The target was dCTP deaminase, an enzyme of nucleotide metabolism, from the Terrabacteria group. Its site comprised an N-terminal helix and the neighbouring strands and loops.

Target sequence: MILSDRDLKALLAAGLLVIEPWEERQLGPTSIDLRLGARLVKYRGSRLELGKEPPAIEEIKIDPQQGYELRPGEFILGCTLERIRIPNGYQGFIETKGDIARAGLQVHNGDGHIDPGSDHVLTLEITNLNSIPVVLYPGLFICQLFIHQLSSPCLREYRGKYFGQQGPTIYRPF

Starting 68-residue minibinder: MDLRDDDDLEELRAYVRIFERADPDQRRRMLDRLAEQHGISSERVRLFQREAEKGRVAEVFARILAAQ

In silico complex, binder last:
Amino acid sequence: MILSDRDLKALLAAGLLVIEPWEERQLGPTSIDLRLGARLVKYRGSRLELGKEPPAIEEIKIDPQQGYELRPGEFILGCTLERIRIPNGYQGFIETKGDIARAGLQVHNGDGHIDPGSDHVLTLEITNLNSIPVVLYPGLFICQLFIHQLSSPCLREYRGKYFGQQGPTIYRPF
Amino acid sequence: MDLRDDDDLEELRAYVRIFERADPDQRRRMLDRLAEQHGISSERVRLFQREAEKGRVAEVFARILAAQ
């Protein structure tokens, strides 16, 4: 069951759903708009082999005036500005905002699910599918969060290897 | 809070739905958080917690939301 703005407001006011920082204008009819954080990470090197150590990375802080020019076909890891805590009994799901999608961006690689008990910023897997560059700015509203009520509380909350992340995280084979 | 107002009634119902599905820890945190936001004393919060445990959930939230 997807939560409406009435349910989302109550869940936020109850302190069970946490979004920090929070502004009322982020609230849509069935969603919460989320902003792009200033930190980006991209892989350096010639290849990534699943099950092995990832290649070196380049850390980038987006210049708020110039932005980051994401070239056609470029993939980069970012994160939400907001820390998001999902209570047990609910699951989060993110999607690209409609305008951002029309600019040719994708913000996750099929892993938009946010498990109950998660409490961190969200890593965004950003790809420019357009044929022209797209410029990213920190604080841009880039994705939206939907909250699904579970039919039953899960047996245990999320405590996976990315739990508590404070910025964009890369592939971890272990 | 005016329970004759459809929007206020739906707000109350949203809190009740969340509370009734919450585990005991979430219920306590929810009551503490909302009571603080509405300026309710710690003594009254404990009374509200006991009343909610007796099943008077809607009455508790109506009183919390009306406080200020």
């Amino acid at each position: 069951m997807i939560l409406s703005d009435r349910d989302l407001k109550a869940l936020l006011a109850a302190g069970l759903l946490v979004i920090e920082p929070w502004e009322e204008r982020q609230l849509g009819p069935t969603s919460i708009d989320l902003r792009l954080g200033a930190r980006l990470v991209k892989y350096r090197g010639s290849r990534l082999e699943l099950g092995k150590e990832p290649p070196a990375i380049e850390e980038i802080k987006i210049d708020p005036q110039q932005g980051y020019e994401l070239r056609p076909g470029e993939f980069i890891l970012g994160c939400t500005l907001e820390r998001i805590r999902i209570p047990n009994g609910y699951q989060g799901f993110i999607e690209t905002k409609g305008d951002i999608a029309r600019a040719g961006l994708q913000v996750h690689n099929g892993d938009g699910h946010i498990d109950p008990g998660s409490d961190h910023v969200l890593t965004l897997e950003i790809t420019n599918l357009n044929s022209i560059p797209v410029v990213l700015y920190p604080g841009l509203f880039i994705c939206q969060l939907f909250i699904h009520q579970l039919s039953s509380p899960c047996l245990r909350e999320y405590r996976g290897k990315y739990f508590g992340q404070q910025g964009p995280t890369i592939y971890r084979p272990f | 809070m005016d329970l004759r107002d459809d929007d206020d009634l739906e707000e109350l119902r949203a809190y009740v739905r969340i509370f009734e599905r919450a585990d005991p820890d979430q219920r306590r945190r929810m009551l503490d958080r909302l009571a603080e936001q509405h300026g309710i004393s710690s003594e009254r919060v404990r009374l509200f917690q006991r009343e909610a445990e007796k099943g008077r959930v809607a009455e508790v939230f109506a009183r919390i939301l009306a406080a200020q």

All structures were predicted, and every binding outcome was computed from them rather than measured. Each design carried swaps in the binder and was compared with the parent, the best design up to that point.

Design 1, R21Y, replaced an arginine that hydrogen-bonded to target Gln149 and the Leu150 backbone. The predicted effect was positive, and this design became the parent. From the binder's first helix, Tyr21 hydrogen-bonded to the target backbone at Gly89 and Leu150 and lay against Gly89, Tyr90, Gln149 and Pro153. A ring with a polar tip probably fitted this patch better than a flexible, charged chain.

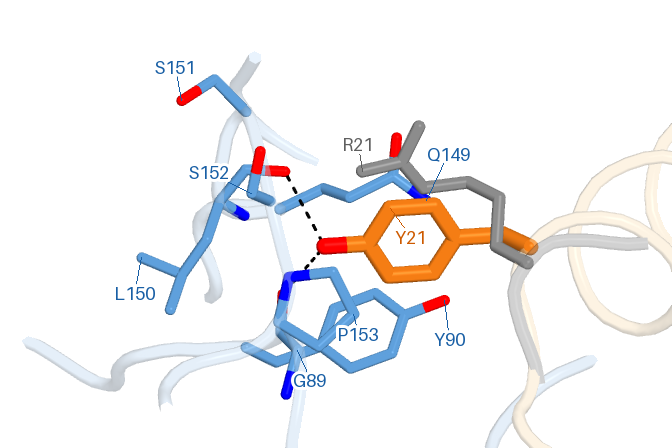
R21Y near target Gly89, Tyr90 and Gln149 to Pro153, with the old side chain gray, the new one orange and target residues blue. Here and below, any dashes link polar atoms that lie close in one sampled model; the text counts only contacts that most of the models share.

Design 2 was I18L+Y21E+M30W+R33V. Besides the tyrosine, it replaced Ile18, which rested on target Ala10 and Leu11, and Met30 and Arg33, which met target Ala14 from the second helix. The predicted effect was strongly negative. The binder could not be placed reliably, so no contacts explained the result, although disrupted nonpolar packing was plausible.

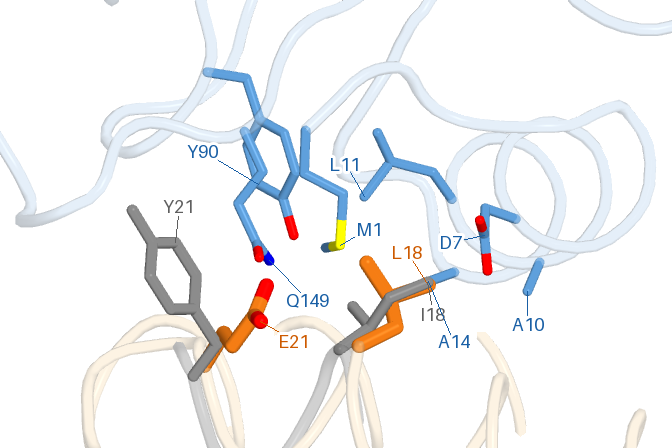
Y21E and I18L, overlaid on the parent's pose, near target Ala10, Leu11, Tyr90 and Gln149.

Design 3, E10A+Y21A+Q26E+R33A, changed the tyrosine and residues touching target Arg6 (Glu10), Leu16 and Asn88 (Gln26), and Ala14 (Arg33). It had a strongly negative predicted effect. Binder positions 10 and 26 kept their partners, but Ala21 and Ala33 only grazed the target. Lost packing probably outweighed gains such as a hydrogen bond from binder Asp23 to target Asn88.

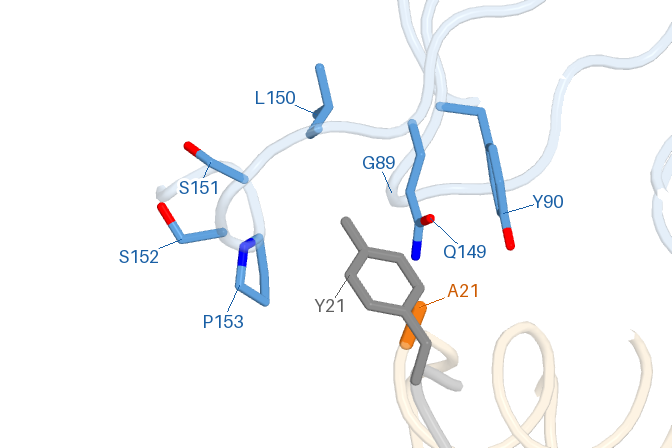
Y21A beside target Gly89, Tyr90, Gln149 and Pro153.

Design 4, E10K+R17L+Y21R, reverted the tyrosine and replaced both Glu10, beside target Arg6, and Arg17, salt-bridged to target Asp7. Together these gave a strongly negative predicted effect. Binder Lys10 brought like charge close to target Arg6, Leu17 lost the bridge, and Arg21 lacked the ring's broad contact. Each may have contributed.

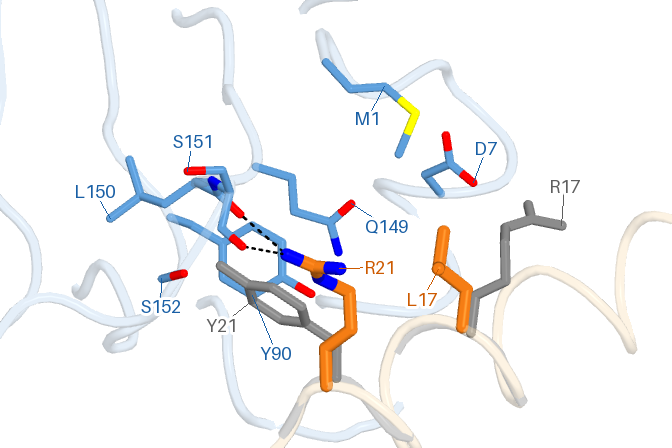
Y21R and R17L near target Met1, Asp7, Tyr90 and Gln149.

In design 5, R4S+Y15H+Y21H+V45T, both tyrosines belonged to the interface, Tyr15 lying on target Ala10 and Ala13, while Arg4 and Val45 had no lasting partners. The predicted effect was negative. His21 kept both backbone hydrogen bonds but lost target Pro153, His15 lost target Ala13, and Leu34 lost target Ala14. The smaller rings may have covered too little surface.

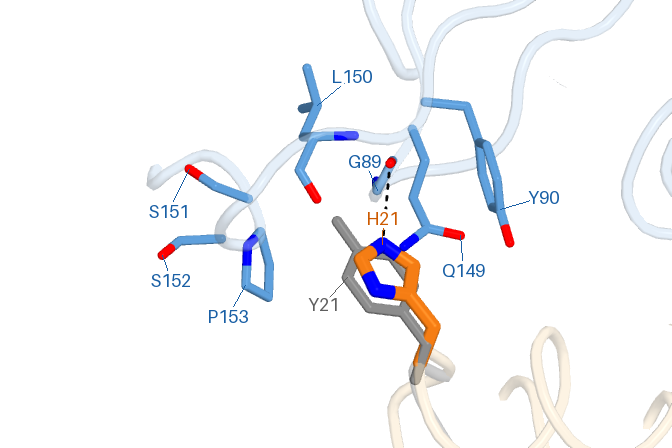
Y21H beside target Gly89, Leu150 and Pro153.

Design 6, D7H+L34R+Q37S, replaced an aspartate bridged to target Arg6, a leucine against target Ala13 and Ala14, and a glutamine hydrogen-bonded to the Ala13 backbone. Its predicted effect was strongly negative. None of the new residues held a stable contact. Gains elsewhere, including a bridge from binder Glu11 to target Lys9, apparently could not compensate.

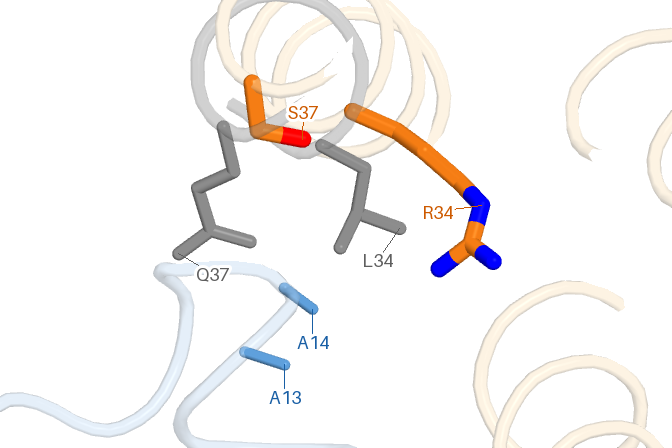
L34R and Q37S with target Ala13 and Ala14.

Design 7, E11D+Y21A+E36D, removed the ring beside target Tyr90 and shortened Glu11, which brushed target Arg6, and Glu36, which had no regular partner. The net predicted effect was negative. Asp11 gained a salt bridge to target Arg6, and binder Arg33 a hydrogen bond to target Ala13, but Ala21 left the tyrosine's patch nearly bare, probably the greater cost.

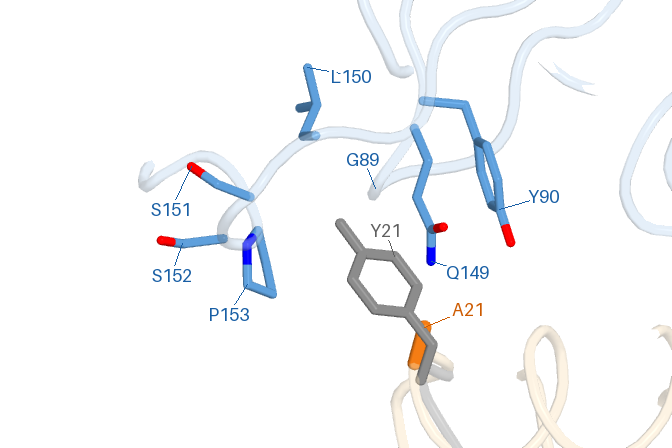
Y21A with target Tyr90, Gln149 and Leu150.

Design 8, D7K+Q26Y+R29I+L34R, altered the binder's bridge to target Arg6 and three second-helix residues that touched Ala13, Ala14, Leu16 and Asn88 on the target, Arg29 only lightly. Here the predicted effect was strongly negative. No dependable binding arrangement emerged. Repulsion from target Arg6 and a charge against its alanines were possible causes.

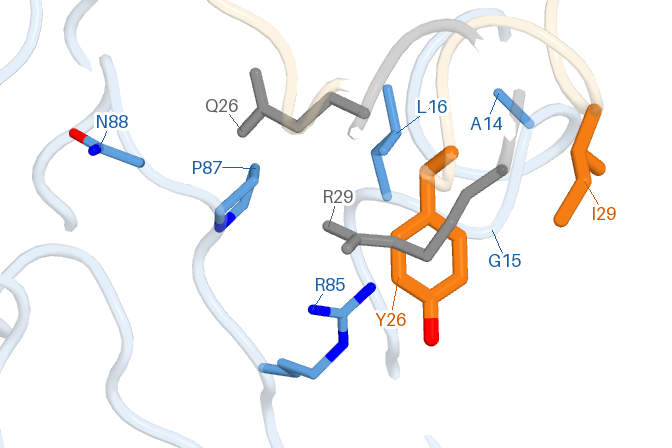
Q26Y and R29I near target Leu16, Pro87 and Asn88.

Design 9 was A14H+I18Y+Y21Q+L34E. Binder Ala14 had skimmed target Arg6, Asp7 and Ala10, while Ile18 and Leu34 lay on the same target helix and Tyr21 on the adjacent patch. A strongly negative predicted effect followed. The binder's position was uncertain; crowding and lost nonpolar contact may both have mattered.

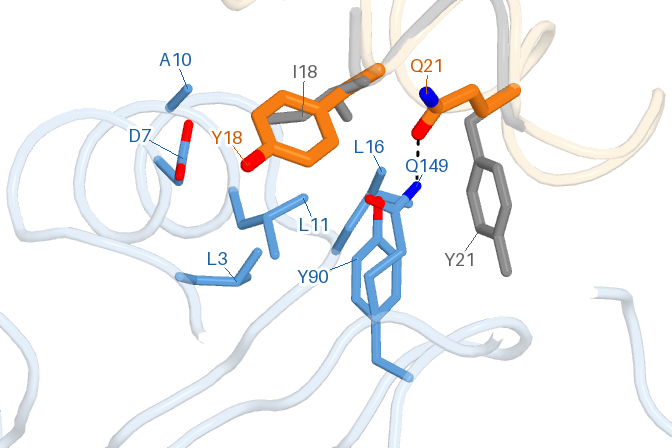
I18Y and Y21Q near target Ala10, Leu11, Tyr90 and Gln149.

Design 10, Y21A+Q26E+R33A+Q37W, repeated three swaps from design 3 and replaced the glutamine bonded to the target Ala13 backbone. The predicted effect was strongly negative. The new alanines scarcely reached the target, Trp37 found no stable partner, and binder Tyr15 lost target Ala13. Both ends of the site appeared less well covered.

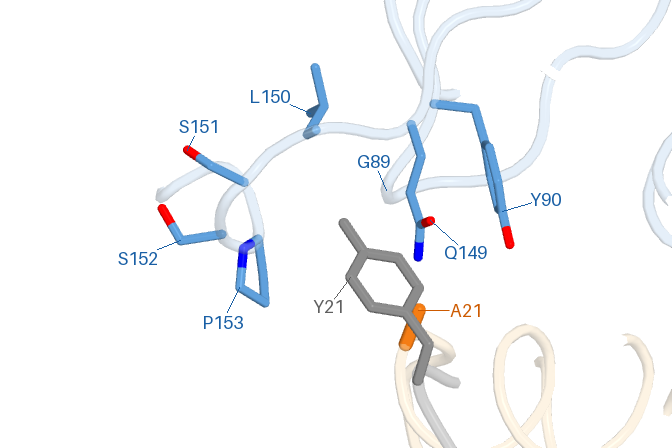
Y21A near target Gly89, Tyr90 and Gln149 to Pro153.

Design 11 was D5N+E11D+R29Q+R33S. Loop residue Asp5 had no lasting contact, Glu11 brushed target Arg6, Arg29 brushed target Ala14 and Leu16, and Arg33 rested on target Ala14. The predicted effect was positive, and all four swaps were carried forward. Asp11 bridged to target Arg6, while Gln29 and Ser33 hydrogen-bonded to the target backbone at Gly15 and Ala13 and touched Leu16 and Ala14, respectively. Although binder Leu34 lost target Ala14, shorter polar side chains may have suited this helix end. No swap could be credited alone.

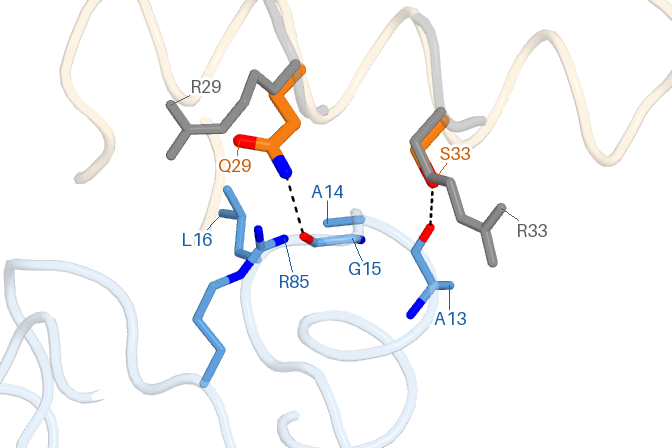
R33S and R29Q beside target Ala13 to Leu16.

Design 12, L31F+E36A+F48L, changed residues in the second and third helices that made no sustained target contact. With a positive predicted effect, it became the parent. The new residues also stayed off the target, and the only gain was binder Gln37 settling against target Ala13. The contacts explained little, though the binder's own helices may have repacked.

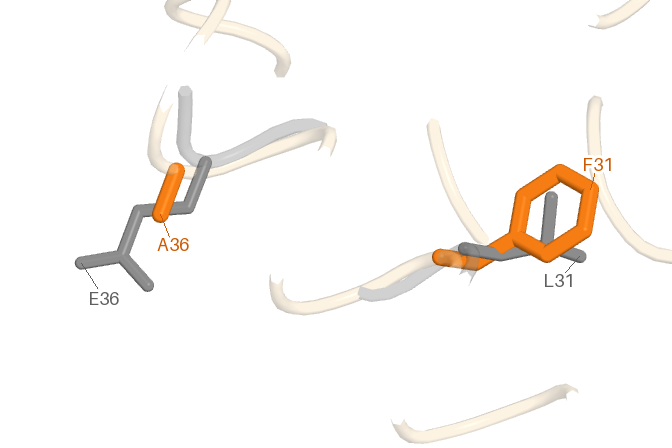
L31F and E36A, with no target residue close enough to be drawn.

Design 13, Y21F+Q29R+S33R, removed the tyrosine hydroxyl and replaced Gln29, on target Leu16, and Ser33, now bonded to the target backbone at Ala13 and Gly15. The predicted effect was negative. Phe21 still packed broadly and both arginines kept contact, but the hydrogen bonds from positions 21 and 33 vanished, as did Gln37's packing on target Ala13. This suggested that one or both hydroxyls mattered.

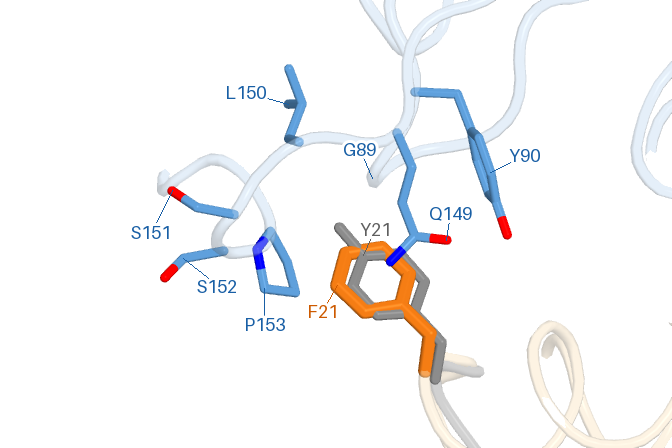
Y21F beside target Gly89, Tyr90, Leu150 and Pro153.

Design 14, D11L+I18V+Q26M+S33R, replaced the binder's partners for, in order, target Arg6, Ala10 and Leu11, Leu16 and Asn88, and Ala13 to Gly15. Its predicted effect proved strongly negative. The modelled complex was too uncertain to interpret, but losing an acid, two neutral polar side chains and some nonpolar bulk was plausibly costly.

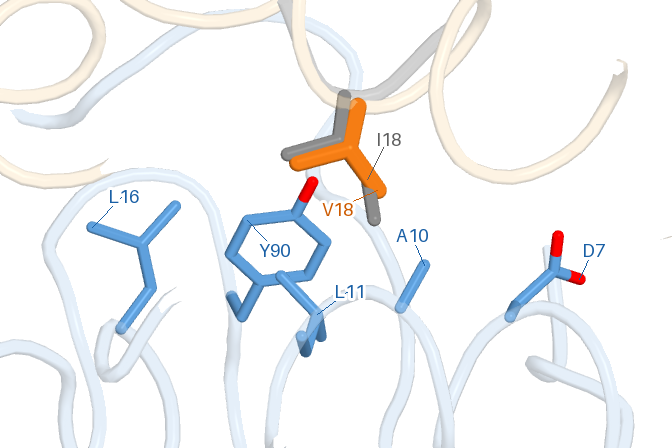
I18V near target Ala10, Leu11 and Leu16.

Design 15, D11W+I18W+Y21Q+Q37F, replaced the tyrosine and put aromatic rings at positions that had contacted target Arg6, Ala10, Leu11 and Ala13. The predicted effect was strongly negative. No trustworthy placement was found; the target helix may have left little room for such bulk.

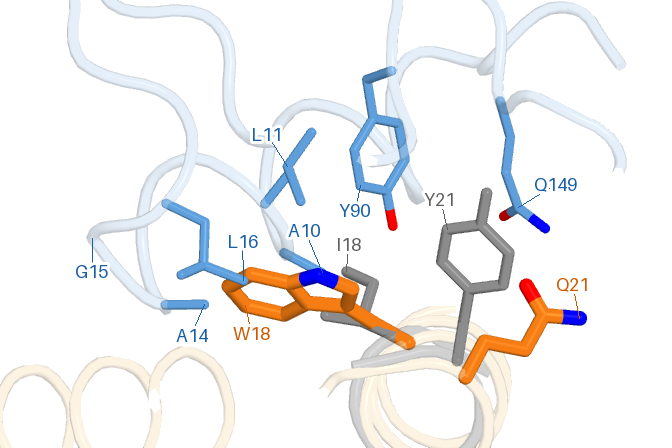
Y21Q and I18W, overlaid on the parent's pose, near target Ala10, Leu11 and Tyr90.

Design 16, A14L, enlarged a binder alanine that now sat against target Arg6. This single swap had a negative predicted effect. Leu14 touched target Arg6 and Asp7, but the binder's own Asp7 lost a backbone hydrogen bond with Arg6. The extra bulk probably disturbed the fit around that arginine.

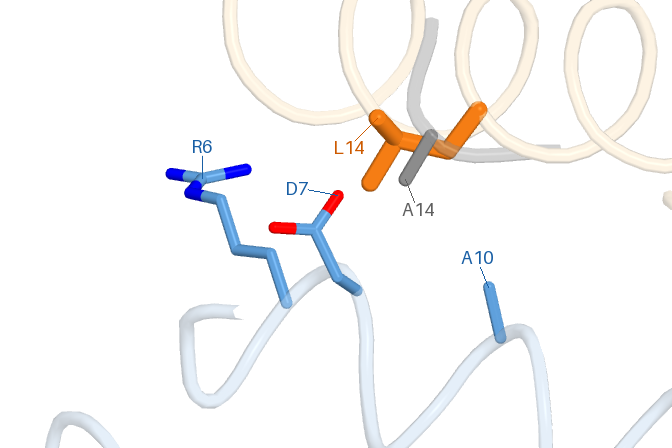
A14L beside target Arg6, Asp7 and Ala10.

Design 12 was the best overall, carrying D5N+E11D+R21Y+R29Q+L31F+R33S+E36A+F48L. Its interface was modelled with confidence, and the predicted effect relative to the start was strongly positive.

Final sequence: MDLRNDDDLEDLRAYVRIFEYADPDQRRQMFDSLAAQHGISSERVRLLQREAEKGRVAEVFARILAAQ

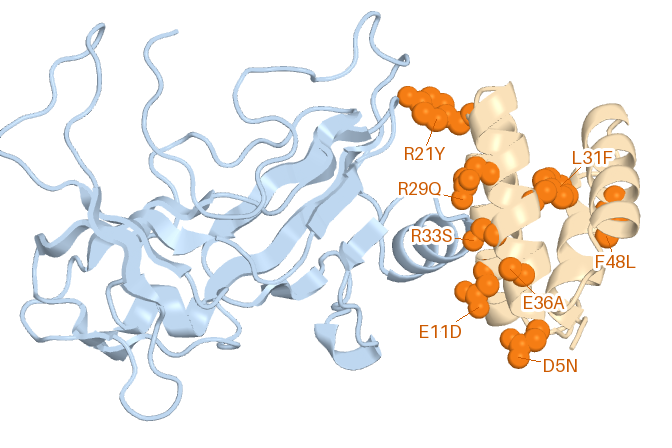
The final complex, with the target pale blue, the binder pale orange and side chains that differ from the start as orange spheres.

The predictions favored tyrosine at binder position 21, the only gain isolated by a single swap, probably because it both packed near target Tyr90 and Pro153 and bonded to the backbone. They also favored complementary charge, with binder Asp7, Glu10 and Asp11 around target Arg6 and binder Arg17 opposite target Asp7. Binder Tyr15, Ile18, Met30 and Leu34 covered the nonpolar face of the target helix, while neutral polar Gln26, Gln29, Ser33 and Gln37 met its end and the nearby loops. Alanine was preferred to leucine at binder position 14. Designs fared worse when they replaced Tyr21 or Ile18, put lysine near target Arg6, or charged position 34, although those swaps always came with others and their separate costs remained uncertain.